# A nanobody against a HAD hydrolase, substitution by substitution

The starting design is a 117-residue nanobody modelled with CDR1 and CDR2 against a largely hydrophobic surface of its target, a HAD hydrolase family protein from Eubacteriales. CDR3 and the framework add contacts around them. All structures and binding outcomes here are computed, not measured.

Target: MSAKALFLDLDGTLLNDQKEITPGNRAAIEAALAAGHQVVITTGRPLVSAREQARRLGIPIENTVAAGDAANDLSMLRAAGVGVAMCNGTDEAKAAADAVTCRDNNHDGIAEIIEKYLVHR

Starting nanobody: QVQLAESGGGLVQPGGSLRLSCSASGGDTLIFTMGWYRQAPGKQRELVASINLFNPGDTNYADSVKGRFTISRDNVEKRVYLEMNNLKPEDTAVYYCNAGDISNAYWGQGTQVTVSS

Predicted complex (target, then binder):
Amino acid sequence: MSAKALFLDLDGTLLNDQKEITPGNRAAIEAALAAGHQVVITTGRPLVSAREQARRLGIPIENTVAAGDAANDLSMLRAAGVGVAMCNGTDEAKAAADAVTCRDNNHDGIAEIIEKYLVHR
Amino acid sequence: QVQLAESGGGLVQPGGSLRLSCSASGGDTLIFTMGWYRQAPGKQRELVASINLFNPGDTNYADSVKGRFTISRDNVEKRVYLEMNNLKPEDTAVYYCNAGDISNAYWGQGTQVTVSS
Repeated sequence: MSAKALFLDLDGTLLNDQKEITPGNRAAIEAALAAGHQVVITTGRPLVSAREQARRLGIPIENTVAAGDAANDLSMLRAAGVGVAMCNGTDEAKAAADAVTCRDNNHDGIAEIIEKYLVHR
Repeated sequence: QVQLAESGGGLVQPGGSLRLSCSASGGDTLIFTMGWYRQAPGKQRELVASINLFNPGDTNYADSVKGRFTISRDNVEKRVYLEMNNLKPEDTAVYYCNAGDISNAYWGQGTQVTVSS
């Protein structure tokens, strides 16, 4: 299985409404790392684009997955090989994405993405 | 609770190299940053190097170590390394591993690095 990269945002995506990471999402991230995948968490820093991050990781852009919930995530949702909007996200994010989660940021939405696109089961 | 285990310190001659290692274990939290601070006798603890575990291009170095020290991470083991090259007597200090989650900072017990003839 080729290594993939998951790009995800904090607020409204990885963090629940209490600004915590749910145990399910934490466990899923750890499983993805153990399976040899990369996880990049955007914290609002003015870093590089999703394409440049993929290049630095040595992962083809087509092997990337992005998760986001709002307008600030549109560029990574469009650039990634698979863009996934959180179901709690804006209509704009959902329209930009290739898929929408069934679970929201409070109920292991990132774990759903990891299970579907990075680590089966 | 998060525990940090450091290794790799020791005595080395000027111009030599050392590699420090730190691993994080325990706790019900996701560690976002790890790095190294140092404290020489009579001085305040200062940042040496840090790395974002979820954005490896997001590194920070003290000016005094740029070009000589390199921080890197092992995603699987929750471990960071500090490669210290061209060591100088002024690098002599206790080096402390530091880690942070969203809300808290955690500290190792420290490892002594001594650069002396």

Numbering runs sequentially along each chain, not by an antibody scheme. Every substitution is made in the nanobody and compared with the current lead, initially the starting design.

## CDR1 and CDR2

D28 in CDR1 forms a salt bridge with R26 on a target helix. Is D28N bad news for binding? Yes, the prediction worsens. A hydrogen bond replaces the bridge, and the nanobody's F54 gains contact with target L33. The neutral amide is probably a weaker partner for arginine.

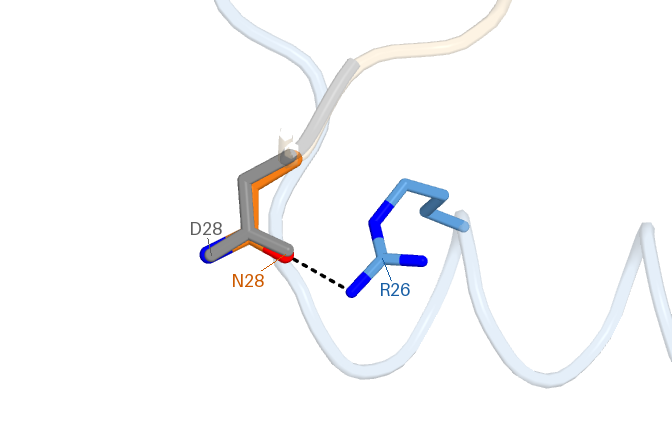
D28N beside target R26, with the old side chain gray, the new one orange and target residues blue. Throughout, dashed lines are the polar contacts of just the one model drawn; only those that persist from model to model count as bonds in the text.

D58 in CDR2 has no steady target contact. After D58L, how well does the nanobody bind? Probably far less well, and the model cannot place it reliably. Contacts do not explain this, though the aspartate may support the loop's shape.

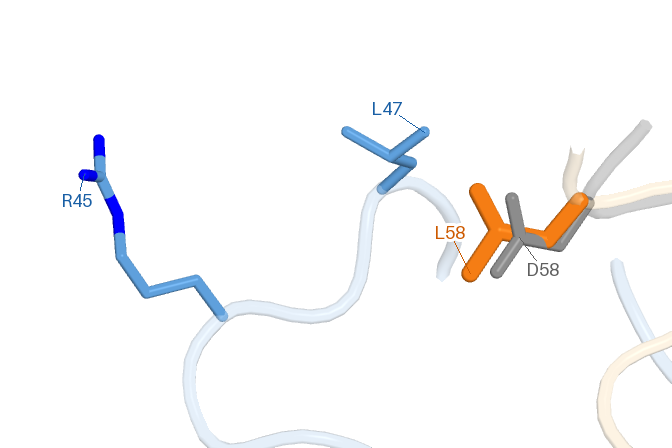
D58L with target R45 and L47.

F54 in CDR2 rests on target I29, V39 and I41, and its backbone hydrogen-bonds to that of I41, a strand residue. Is binding lost with F54W? Yes, predicted binding declines sharply, with no dependable pose. Tryptophan may be too bulky here.

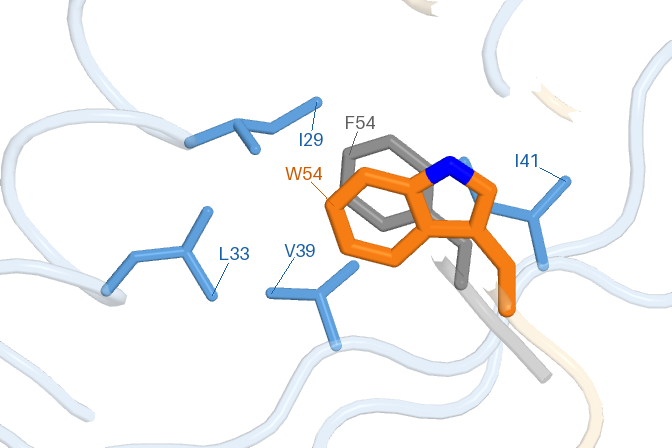
F54W with target I29, L33, V39 and I41.

Next door, N55 hydrogen-bonds to target Q53. Is N55D a good idea or a bad one? Neither, really: predicted binding holds steady, and the lead is unchanged. Aspartate only grazes Q53, suggesting that this bond contributes little.

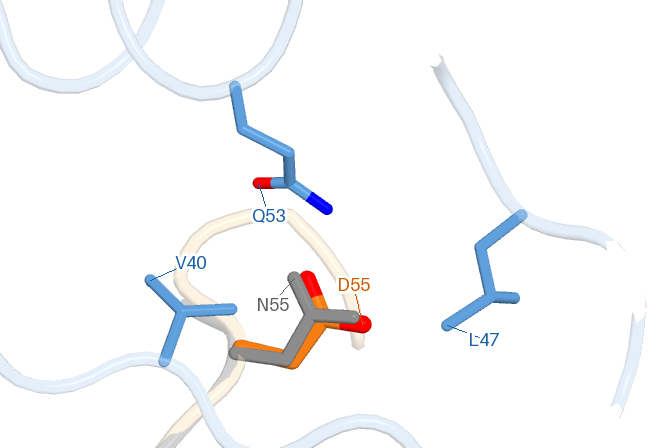
N55D with target V40, L47 and Q53.

Return to F54, lying on its three hydrophobic partners. Would F54N improve on the current lead? No, it is predicted to be a long step backward. No convincing pose emerges, plausibly because a small polar amide cannot cover this greasy patch.

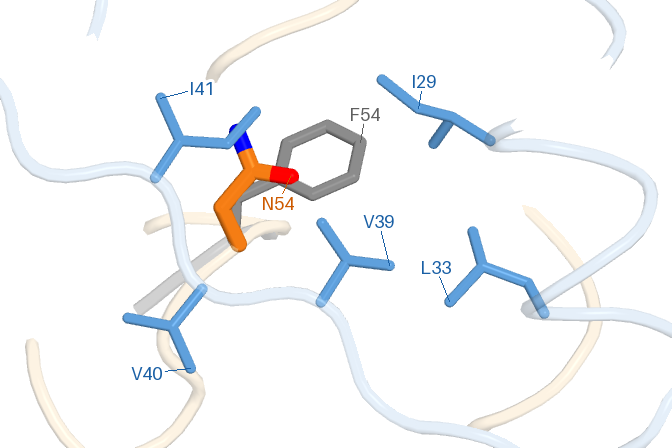
F54N laid onto the earlier design's pose, with target I29, L33, V39, V40 and I41.

T29 in CDR1 just brushes target R26. Does T29W spell trouble? Yes, serious trouble for predicted binding. The mutant has no trustworthy pose, perhaps because the large ring disturbs the loop.

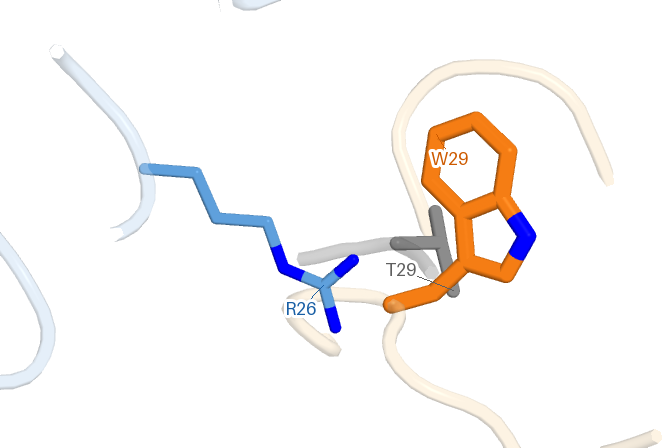
T29W beside target R26.

## CDR3 and the target's loops

S103 makes no lasting contact with the target. With S103K, how well does the nanobody bind? Probably better than before, and this mutant becomes the current lead. Lysine forms a salt bridge with target E20, likely because it supplies both the reach and the positive charge that serine lacks.

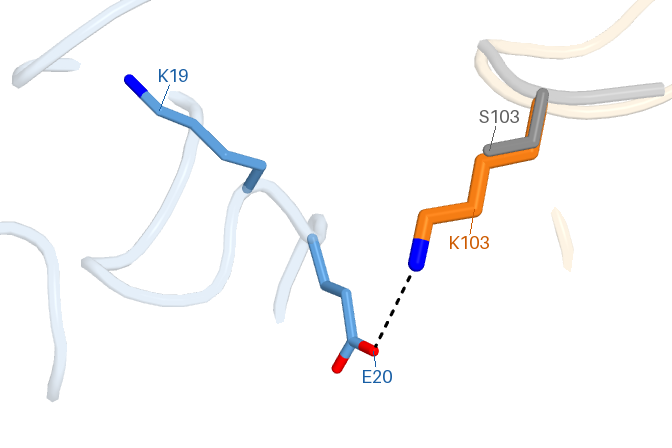
S103K with target K19 and E20.

In this lead, I102 sits against target L15 and I21. Does I102V cost any binding? Yes, predicted binding declines. Valine only skims target L15, K19 and I21, so being one carbon shorter seems to loosen the fit.

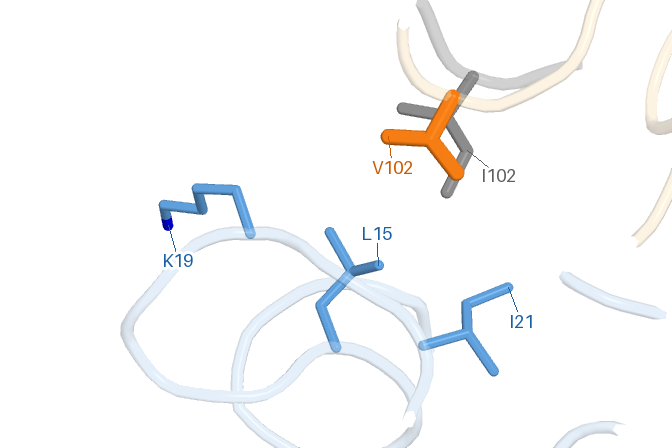
I102V with target L15, K19 and I21.

What about I102F, against the same L15 and I21: good idea or bad? Bad, as predicted affinity drops steeply. The ring touches both and adds target L10, but the nanobody's F32 loses L10 and I21, and framework K78 loses its salt bridge with target E30. The newcomer apparently displaces its neighbour.

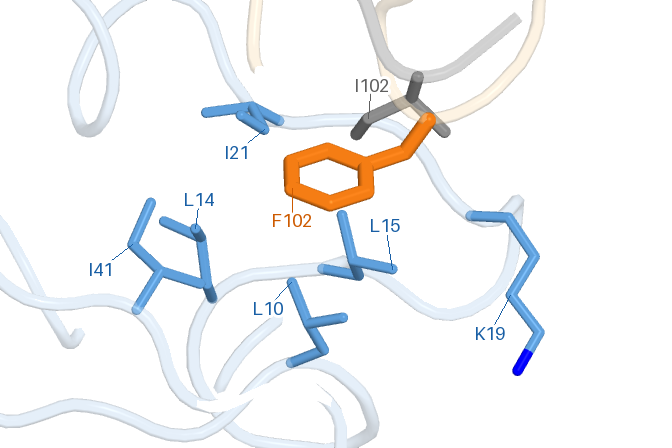
I102F with target L10, L14, L15, K19, I21 and I41.

## Around the hydrophobic surface

G57 in CDR2 has no side chain and no steady target contact. Is G57F an advance on the current lead? Yes, a predicted improvement, and it is carried forward alongside S103K. The ring lies against R56 and L57 on a target helix. Leucine and the long stem of arginine both offer nonpolar surface, which probably accounts for the gain.

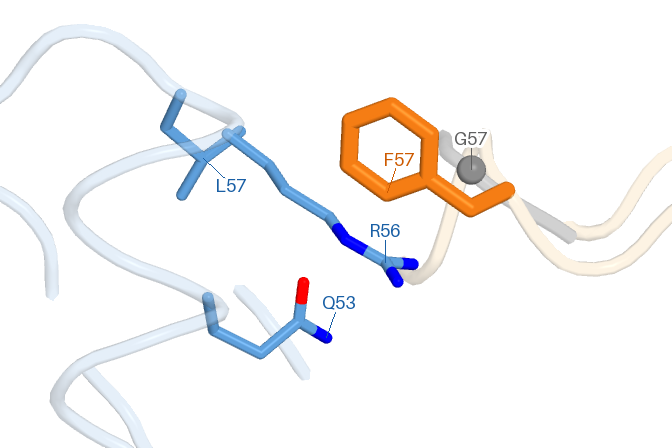
G57F with target Q53, R56 and L57.

T33 in CDR1 also makes no regular contact. Is T33A bad news? Yes, predicted binding weakens. Alanine stays clear of the target too, while the nanobody's I102 settles against target I21. The contacts leave the decline unexplained.

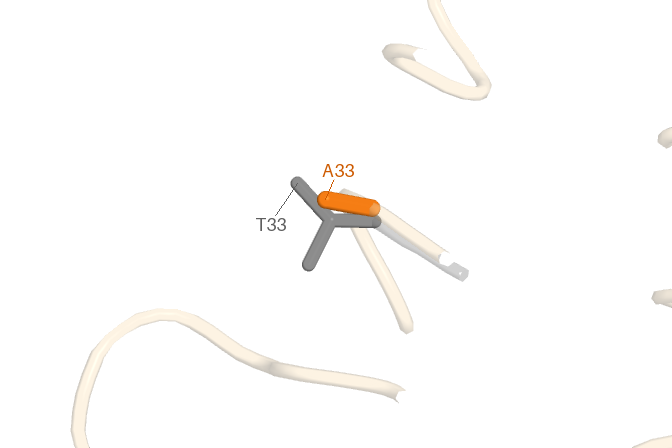
T33A, with no target residue close enough to draw.

F32 in CDR1 nestles against target L10, I21 and I41. After F32L, how does binding fare? Probably about as well as before, so the lead keeps phenylalanine. Leucine barely reaches I41, while the nanobody's N55 picks up target V40. A smaller nonpolar side chain seems sufficient here.

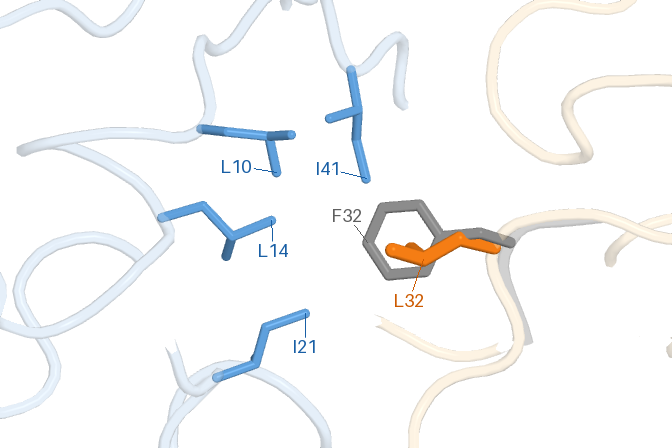
F32L with target L10, L14, I21 and I41.

L53 in CDR2 has no steady partner on the target. Is binding lost with L53M? No, the prediction shows a gain, and this mutant takes the lead. Methionine makes no steady contact either, but the nanobody's L30 now meets target E30, and its N55 meets target V40. The benefit may come indirectly, through how the loops settle.

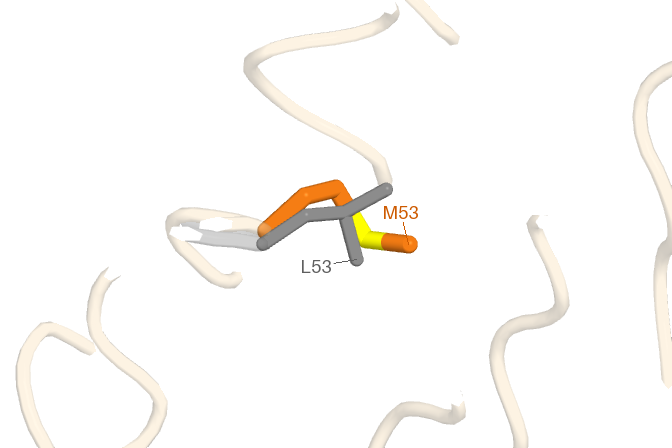
L53M, with no target residue near enough to show.

## The side chains facing the target

F54 still covers target I29, V39 and I41. Is F54L a good move or a bad one? A bad one, with a large fall in predicted affinity. Leucine keeps the packing and backbone bond with I41 but misses I29 and V39. The nanobody's L30 also loses target E30, and N55 loses its bond to target Q53. Taken with tryptophan and asparagine, this suggests that the site needs phenylalanine's particular size and shape.

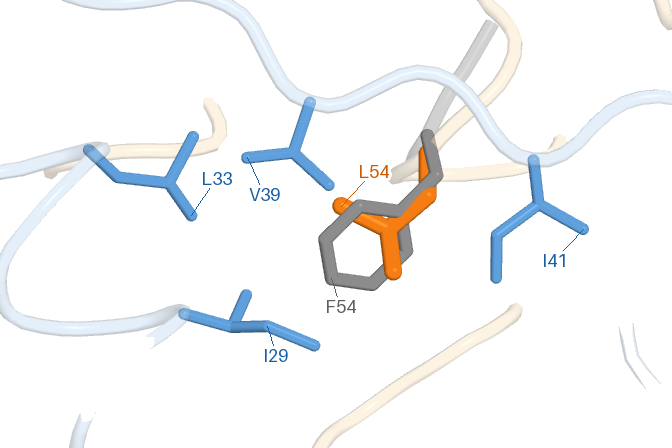
F54L with target I29, L33, V39 and I41.

I102 now only lightly touches target L15, K19 and I21. Would I102Y improve on the current lead? No, the model makes it a step backward. Tyrosine presses on L15 and K19, and the nanobody's D28 regains its salt bridge with target R26, but K103 stops packing against target E20. Both rings tried here seem to make their contacts at a neighbour's expense.

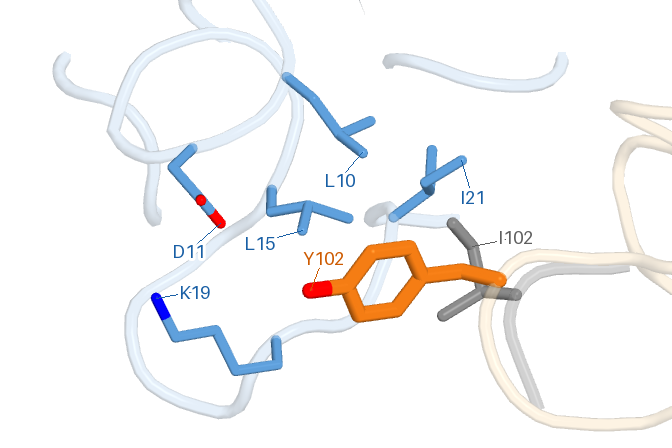
I102Y with target L10, D11, L15, K19 and I21.

F32 remains against target L10, I21 and I41. Is F32Y bad news for binding? Yes, the prediction is far worse. Tyrosine merely grazes target I41 and T43, and the nanobody's L30 loses target E30. Since leucine is tolerated despite sparse contact, the likely problem is fitting a hydroxyl into nonpolar surroundings.

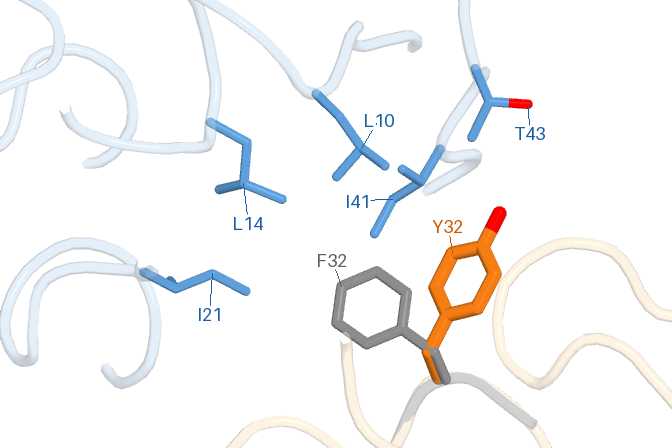
F32Y with target L10, L14, I21, I41 and T43.

And if F32, among those same three residues, is changed by F32D, how well does the nanobody bind? Probably much less well. Aspartate finds no steady contact. The nanobody's D28 recovers its bridge to target R26, but L30 loses target E30, and N55 loses target V40 and Q53. Stripping water from a charge is costly, and this hydrophobic site presumably offers nothing in return.

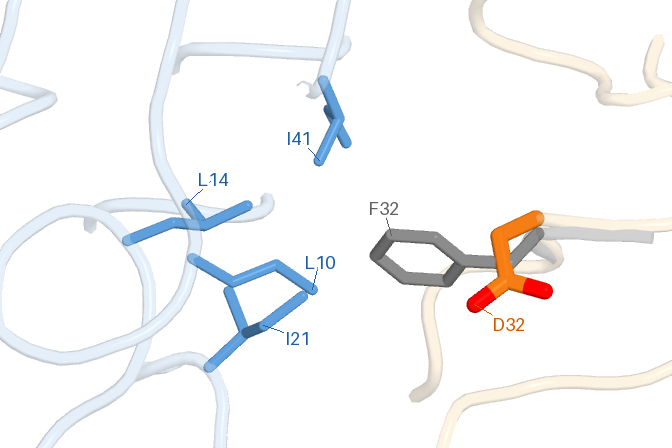
F32D with target L10, L14, I21 and I41.

F57 lies across target R56 and L57. Is binding lost with F57M? Yes, predicted binding declines. Methionine keeps R56 but not L57, and the nanobody's N55 lets go of target V40 and Q53. A broad ring seems to span the two helix residues better than a flexible chain.

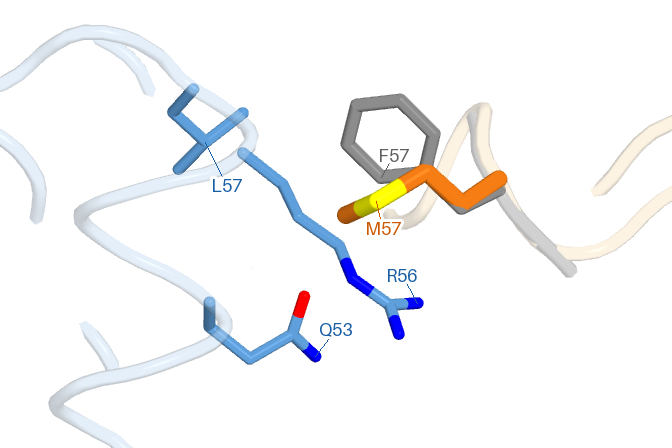
F57M with target Q53, R56 and L57.

## What the target asks of a binder

The best design combines S103K, G57F and L53M. It is predicted to bind far better than the start, and its interface is modelled with confidence.

Final nanobody: QVQLAESGGGLVQPGGSLRLSCSASGGDTLIFTMGWYRQAPGKQRELVASINMFNPFDTNYADSVKGRFTISRDNVEKRVYLEMNNLKPEDTAVYYCNAGDIKNAYWGQGTQVTVSS

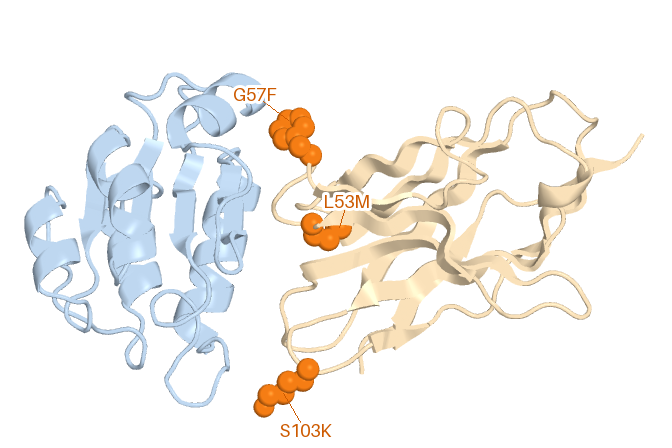
The whole final complex, target pale blue and nanobody pale orange, with side chains that differ from the start as orange spheres.

The predictions favor a hydrophobic centre with closely fitted side chains. Nanobody position 54 wants phenylalanine over target I29, V39 and I41, with a backbone bond to I41. Position 32 wants a nonpolar residue, phenylalanine or leucine, facing target L10, I21 and I41. Position 57 does best with phenylalanine on target R56 and L57, and position 102 prefers isoleucine to valine or either ring. L30 and framework N75 and V76 add packing along the target's helix, though these positions are untested.

Around that centre, the predictions favor complementary charges: K103 opposite target E20 and D28 near target R26, although the latter pair shares only a backbone hydrogen bond in the final model. The untested K78 also pairs with target E30. Position 55 accepts asparagine or aspartate.

The models discourage polar groups at 32, tryptophan at 29, and every replacement tried at 54. They also favor M53, T33 and D58, none of which starts at a position with a steady target contact, so a residue that seems idle is not necessarily free to change.